Student: A loop arginine stands out at this site on the enamine deaminase RidA from Actinomycetota. The target sequence is: MAKRRQVIDVPGVRHGTAPIPMGIRIGNMVYSSGVHGMDPESGQVPEDPARQVELVFQHMRTIVENAGGTTDDIAMVIFNLTDDAHRPLVHAEWIKMFPHDDDRPARNTHIMPLGMGMIIHVLMTAVLE

The starting minibinder is: SLEDLSVEEQRAVLETERANLQANIPLIKEDKAAFKKAVKEAVAGMTGPDAEREKRNTRRVAAYFERQYRELIARAKRRLGEVEAMLAALN

Folding the sequences together gives this model.
Amino acid sequence: MAKRRQVIDVPGVRHGTAPIPMGIRIGNMVYSSGVHGMDPESGQVPEDPARQVELVFQHMRTIVENAGGTTDDIAMVIFNLTDDAHRPLVHAEWIKMFPHDDDRPARNTHIMPLGMGMIIHVLMTAVLE
Amino acid sequence: SLEDLSVEEQRAVLETERANLQANIPLIKEDKAAFKKAVKEAVAGMTGPDAEREKRNTRRVAAYFERQYRELIARAKRRLGEVEAMLAALN
């Protein structure tokens, strides 16, 4: 029996013991859970904010690619940051992933407390062909 | 950087990294095993006129994920070996 929701793993990245997939695909739609900056080798969230931001972008790419798409299919990214001072780190990675100013996803940013050493956490939606 | 720390501090940082890697490698292996089991169950549940095409597609996608698990385990083991060598050099 084929399931409607295809779970999309990011190997080595998890929400602790919570029963939460990193993402799912239904048809041509991809939805992530909270994507945070966990290092897949050590299982730890690094203290360095720049490293956490880099890992979040790496994991977003992994989710959409493991779903069968590319970063061109990313439609919307919602960034949650603990401190507005982290925005320049996000902007730098954003421009690297989406270098053309006429071809970027929708984006929104909120400032809020996060837990467990996170300075950044994102939600991402993608639309595949 | 690690080089800026005393030998005692370097050892503590490396021992922490060794412990984290030692704990995480088995967890990655368990995740891979759980993934393989889920794929096997999903394939077994595929019936109907398109079942063979659906199984082939599922297995192809699954092989891609399994390669990623293998590569992650290999990288983590290589890093563990590097950390162990650095600890040995501090003695």

How do they meet?

Tutor: That arginine, Arg14, forms a salt bridge with Asp31 on the binder's first helix. The second helix lies against target Asp9, Pro11, Pro40, Glu41 and Asn66. All structures and outcomes here are computed, not measured, and may be mistaken.

Student: If we introduce Leu27→Ser/Leu72→Asn, should the binder improve?

Tutor: No, expect a steep decline. Binder Leu72, on the second helix, rests against target Pro11, Pro40 and Glu41, while Leu27 grazes target Arg14. The variant has no reliable placement. Polar asparagine may suit the proline rings poorly, but either substitution could be responsible.

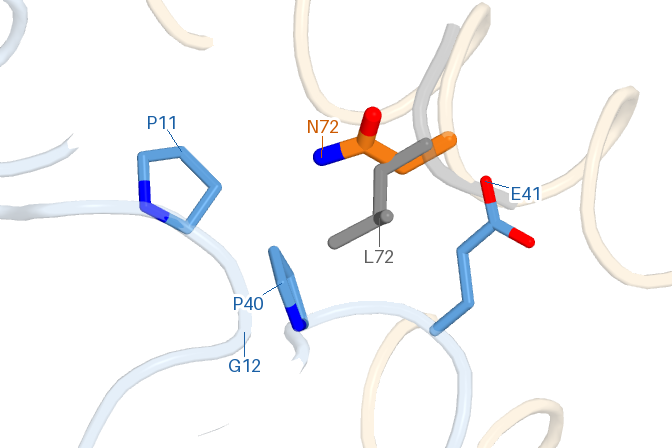
Leu72→Asn is overlaid on the earlier pose by target Pro11, Gly12, Pro40 and Glu41, with the old side chain gray, the new orange and the target blue. These views use one predicted model apiece and draw its polar contacts as dashes; only those that persist from model to model count as bonds in the text.

Student: Would I regret ordering Leu72→Ile/Ala76→Leu?

Tutor: Not really; predicted binding is about the same, but the pose changes. Binder Ile72 meets target Met116 instead of the prolines, and position 76 loses its contact with target Glu41. The start remains the current lead.

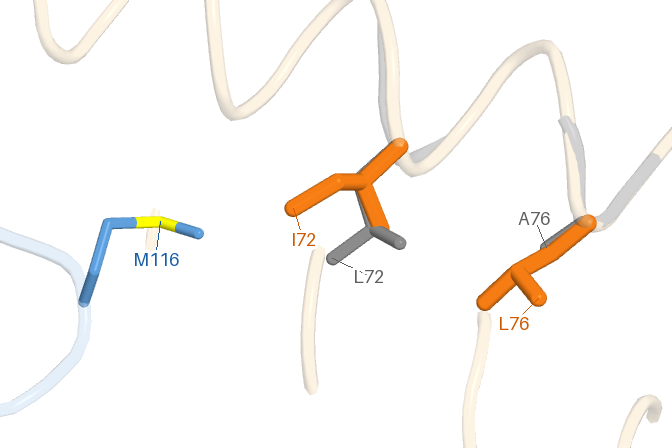
Leu72→Ile/Ala76→Leu appears near target Met116, with the old binder overlaid on the new pose.

Student: Give me a call on Asn20→Leu/Ala42→Met: keep, cut or indifferent?

Tutor: Cut; predicted binding worsens. On the binder's first helix, Asn20 lies against target Gln44, and Ala42 has no lasting partner. The variant finds no dependable pose, leaving the cause unclear.

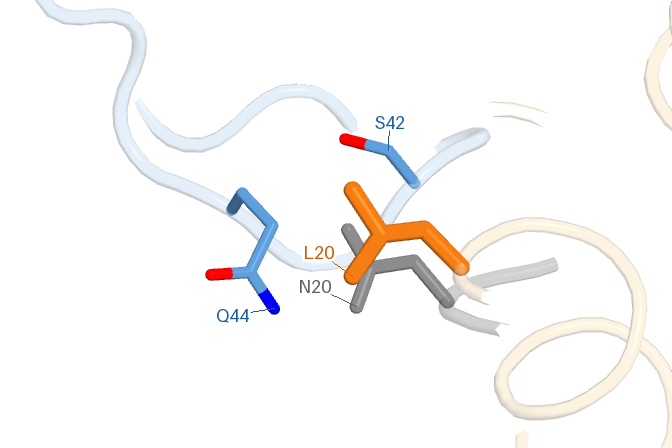
Asn20→Leu is shown with target Ser42 and Gln44.

Student: Should Ile28→Asp improve things?

Tutor: No, expect a large decline. Binder Ile28 only brushes target Arg14 and Pro40, yet aspartate leaves no credible pose. Perhaps a charge here is costly to shield from water, even near an arginine.

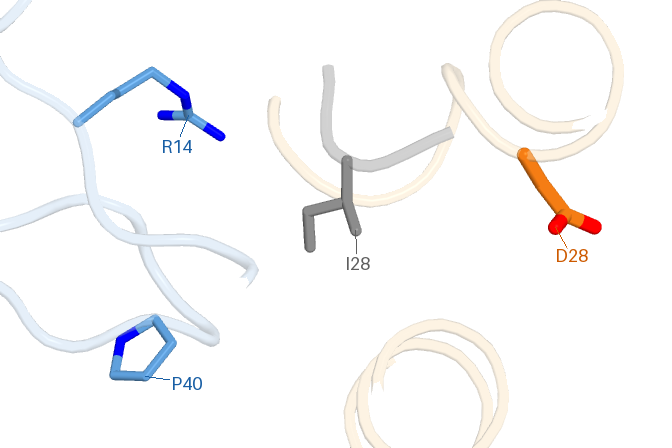
Ile28→Asp is overlaid on the earlier pose by target Arg14 and Pro40.

Student: Is Gly45→Ile/Tyr69→Arg an order I'd regret?

Tutor: Probably; predicted binding gets far worse. Binder Gly45 makes a backbone hydrogen bond with target Met1, while Tyr69 hydrogen-bonds to target Asp9 and leans on Pro11. The variant cannot be placed with confidence. Losing the ring against proline may matter, though neither substitution is isolated.

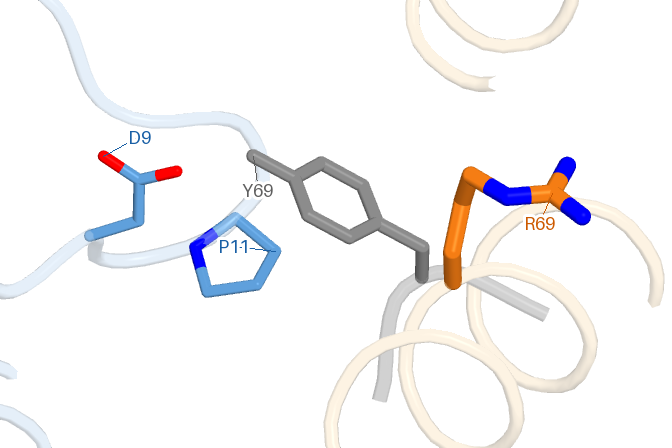
Tyr69→Arg is overlaid on the earlier pose by target Asp9 and Pro11.

Student: Keep or cut Asn24→Arg?

Tutor: Cut; modelled binding worsens. Binder Asn24, on the first helix, hydrogen-bonds to target Arg14 and the backbone of Pro40 and Glu41. In this sequence, arginine yields no trustworthy pose to replace that network.

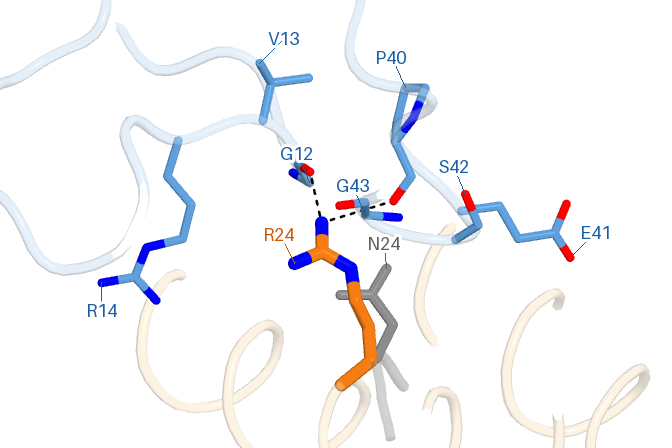
Asn24→Arg is shown with target Gly12 to Arg14 and Pro40 to Gly43.

Student: Should we expect improvement from Tyr64→Lys?

Tutor: Yes, improvement is expected. On the binder's second helix, lysine retains tyrosine's contact with target Asn66 and adds a hydrogen bond to the backbone of Glu65, which may help in this setting. This design becomes the current lead.

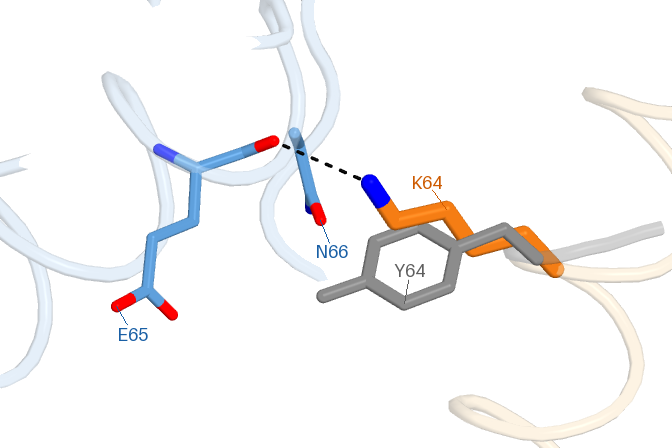
Tyr64→Lys is shown with target Glu65 and Asn66.

Student: Would I regret adding Phe35→Tyr/Phe65→Val?

Tutor: No, predicted binding improves greatly. Binder Phe35 has no consistent contact, whereas Tyr35 reaches target Asp9 from the first helix. On the second, the smaller Val65 gives up target Asp9 but retains Asn66. One ring may be making room for another, though their contributions can't be separated. Both join the current lead.

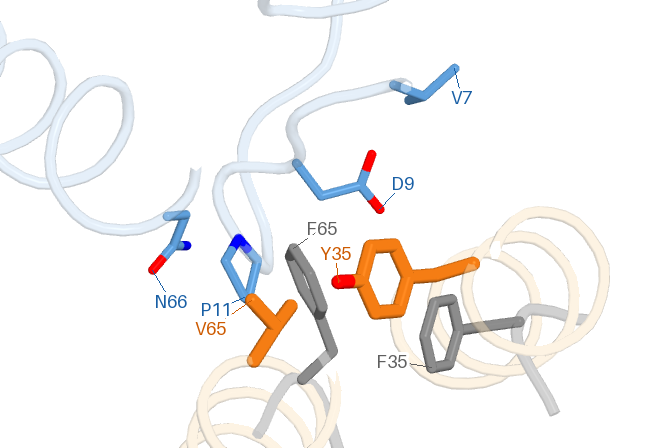
Phe35→Tyr/Phe65→Val is shown with target Val7, Asp9, Pro11 and Asn66.

Student: What's your call on Val61→Thr?

Tutor: Indifferent; predicted binding is flat. Both similarly shaped side chains sit against target Asn66, and the hydroxyl adds no evident bond. The binder keeps Val61.

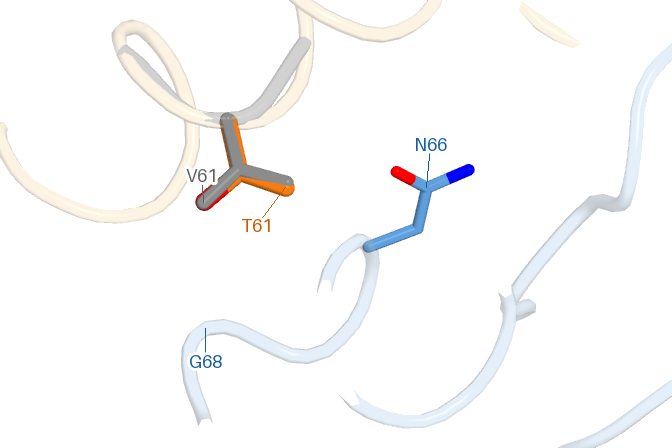
Val61→Thr is shown with target Asn66 and Gly68.

Student: If we introduce Asn24→Arg/Ala38→Arg, should binding improve?

Tutor: Yes, a gain is expected. Binder Arg24 gives up the bond to target Arg14 but hydrogen-bonds to the backbone of Gly12, Pro40 and Glu41. Binder Arg38, where alanine has no steady partner, touches target Val7 and forms a salt bridge with Asp9. Binder Asn20 also trades target Gln44 for the backbone of Ser42. Since Asn24→Arg alone hurts the starting design, its value probably depends on the other substitutions. This design is now the current lead.

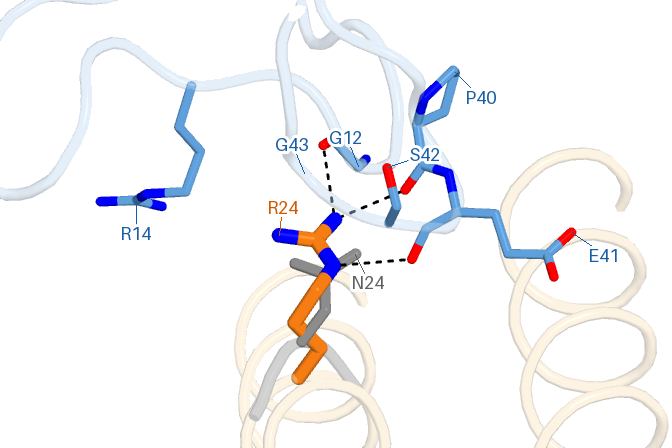
Asn24→Arg is shown with target Gly12, Arg14 and Pro40 to Gly43.

Student: Would I regret ordering Val61→Leu/Gln68→Phe?

Tutor: Probably; modelled binding gets worse. Binder Leu61 extends from target Asn66 to Ala67 and Gly68. Binder Phe68 retains target Pro11 and reaches Thr62, but loses glutamine's hydrogen bond to Asn66. The extra packing may not repay that loss.

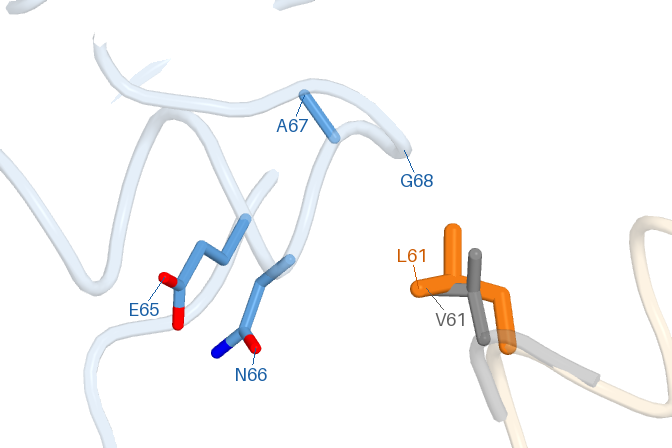
Val61→Leu is shown with target Glu65, Asn66, Ala67 and Gly68.

Student: Keep, cut or indifferent on Arg75→Val/Arg79→Leu?

Tutor: Cut; predicted binding weakens. Both second-helix arginines only skim target Glu41. Valine packs against it and leucine still skims it, while binder Arg24 loses its bond to that residue's backbone. Removing positive charge near a glutamate may also cost something.

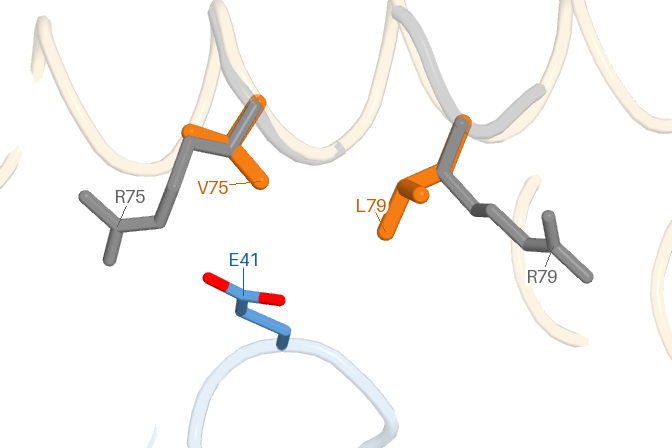
Arg75→Val/Arg79→Leu is shown with target Glu41.

Student: Should the reversal, Lys64→Tyr, improve the binder?

Tutor: No, expect no meaningful change. Tyrosine hydrogen-bonds to target Glu65 itself, replacing lysine's bond to its backbone. Lysine's earlier advantage apparently depends on the surrounding sequence, but it stays in the current lead.

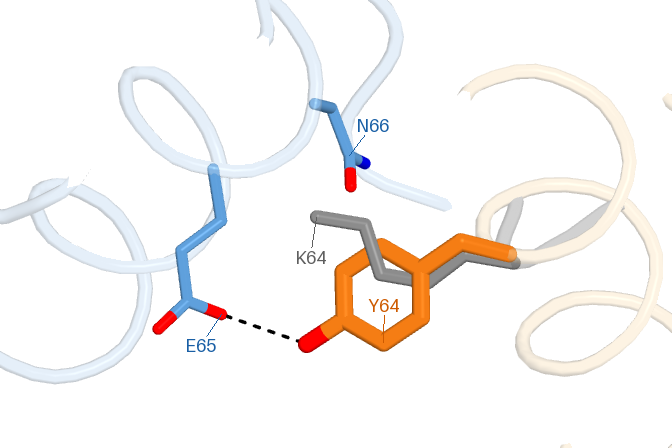
Lys64→Tyr is shown with target Glu65 and Asn66.

Student: Is Ile28→Leu/Arg38→Ser something I'd regret?

Tutor: Probably; expected binding drops. Binder position 28 shifts its faint contact from target Pro40 to Gly12. Binder Ser38 merely grazes target Lys3, giving up Val7 and the Asp9 salt bridge. Serine's short reach is a plausible cause, though it isn't isolated.

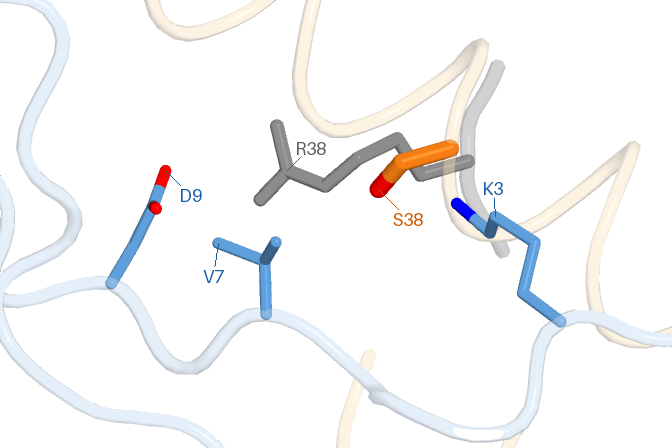
Arg38→Ser is shown with target Lys3, Val7 and Asp9.

Student: What's the call on Arg24→Tyr/Ile28→Trp?

Tutor: Cut; computed binding worsens. Binder Tyr24 hydrogen-bonds to target Gly43 and Gln44 in place of Gly12, Pro40 and Glu41. Binder Trp28 settles against target Gly12, while binder Asn20 and Leu72 lose contacts with target Ser42 and Glu41, respectively. Two bulky rings may disturb the fit along these loops.

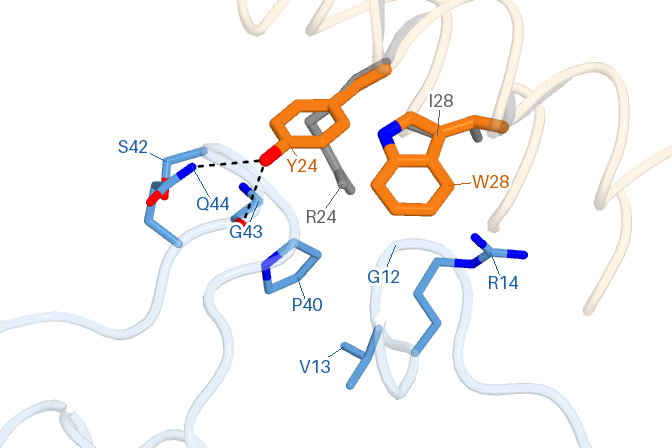
Arg24→Tyr/Ile28→Trp is shown with target Gly12 to Arg14, Pro40 and Ser42 to Gln44.

Student: Should we expect a gain from Gln68→Ile?

Tutor: No, expect a decline. Isoleucine still touches target Pro11 but cannot hydrogen-bond to Asn66. Binder Lys64 switches to a salt bridge with target Glu65, and binder Leu72 loses target Pro40. As with phenylalanine here, the missing Asn66 bond is a likely contributor.

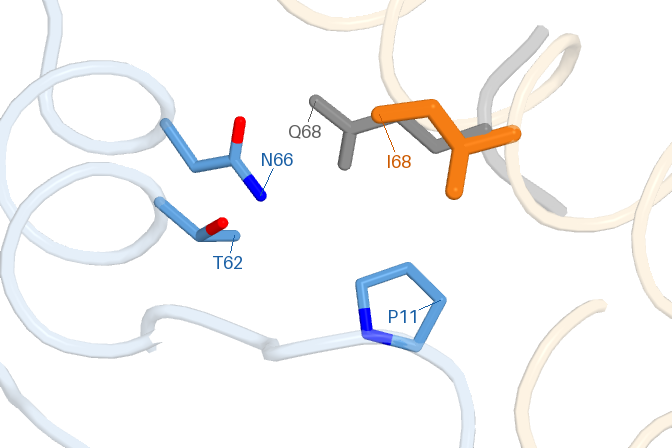
Gln68→Ile is shown with target Pro11, Thr62 and Asn66.

Student: Would I regret Leu21→Lys/Arg38→Tyr?

Tutor: Not really; predicted binding is essentially unchanged. Binder Lys21 turns a glancing contact with target Glu41 into a salt bridge. Binder Tyr38 loses the bridge to target Asp9 but hydrogen-bonds to the backbone of Val7. Gains and losses may cancel, and the current lead stands.

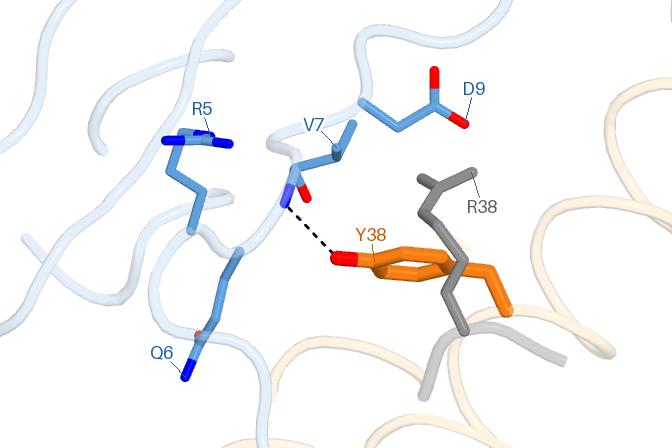
Arg38→Tyr is shown with target Arg5, Gln6, Val7 and Asp9.

Student: Which design ranks best overall?

Tutor: The one carrying Asn24→Arg/Phe35→Tyr/Ala38→Arg/Tyr64→Lys/Phe65→Val, predicted to bind far better than the start, with a confidently modelled interface. Its sequence is: SLEDLSVEEQRAVLETERANLQARIPLIKEDKAAYKKRVKEAVAGMTGPDAEREKRNTRRVAAKVERQYRELIARAKRRLGEVEAMLAALN

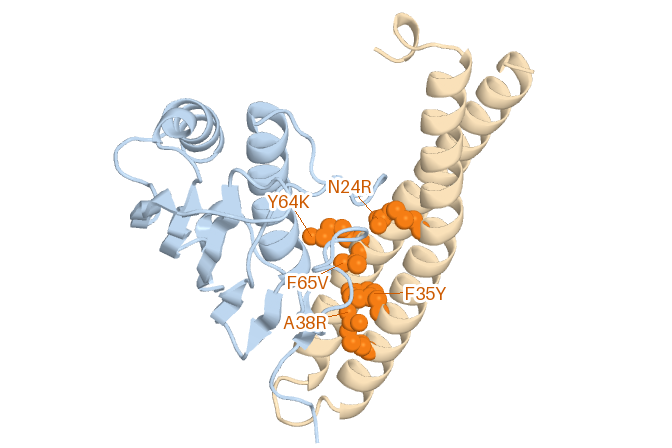
The final complex shows the target in pale blue and the binder in pale orange, with side chains that differ from the start as orange spheres.

Student: So what does this target want from a binder?

Tutor: On the binder's first helix, the predictions favor hydrogen-bond donors facing the target's loop backbone: Asn20 and, in the right company, Arg24. Acidic Asp31 pairs with target Arg14. Binder Tyr35, accompanied by the small Val65, covers target Asp9, and a long side chain at 38, arginine or possibly tyrosine, reaches target Val7.

On the second helix, they favor polar Gln68 for target Asn66, aromatic Tyr69 for target Asp9 and Pro11, and nonpolar Leu72 against the target's prolines. Binder position 61 accepts valine or threonine, and in the best design 64 accepts lysine or tyrosine.

They disfavor aspartate at binder position 28 and nonpolar replacements for Gln68. With less certainty, because the substitutions come in pairs, they also discourage asparagine at 72, arginine at 69, serine at 38, bulky rings at both 24 and 28, and removing the arginines at 75 and 79.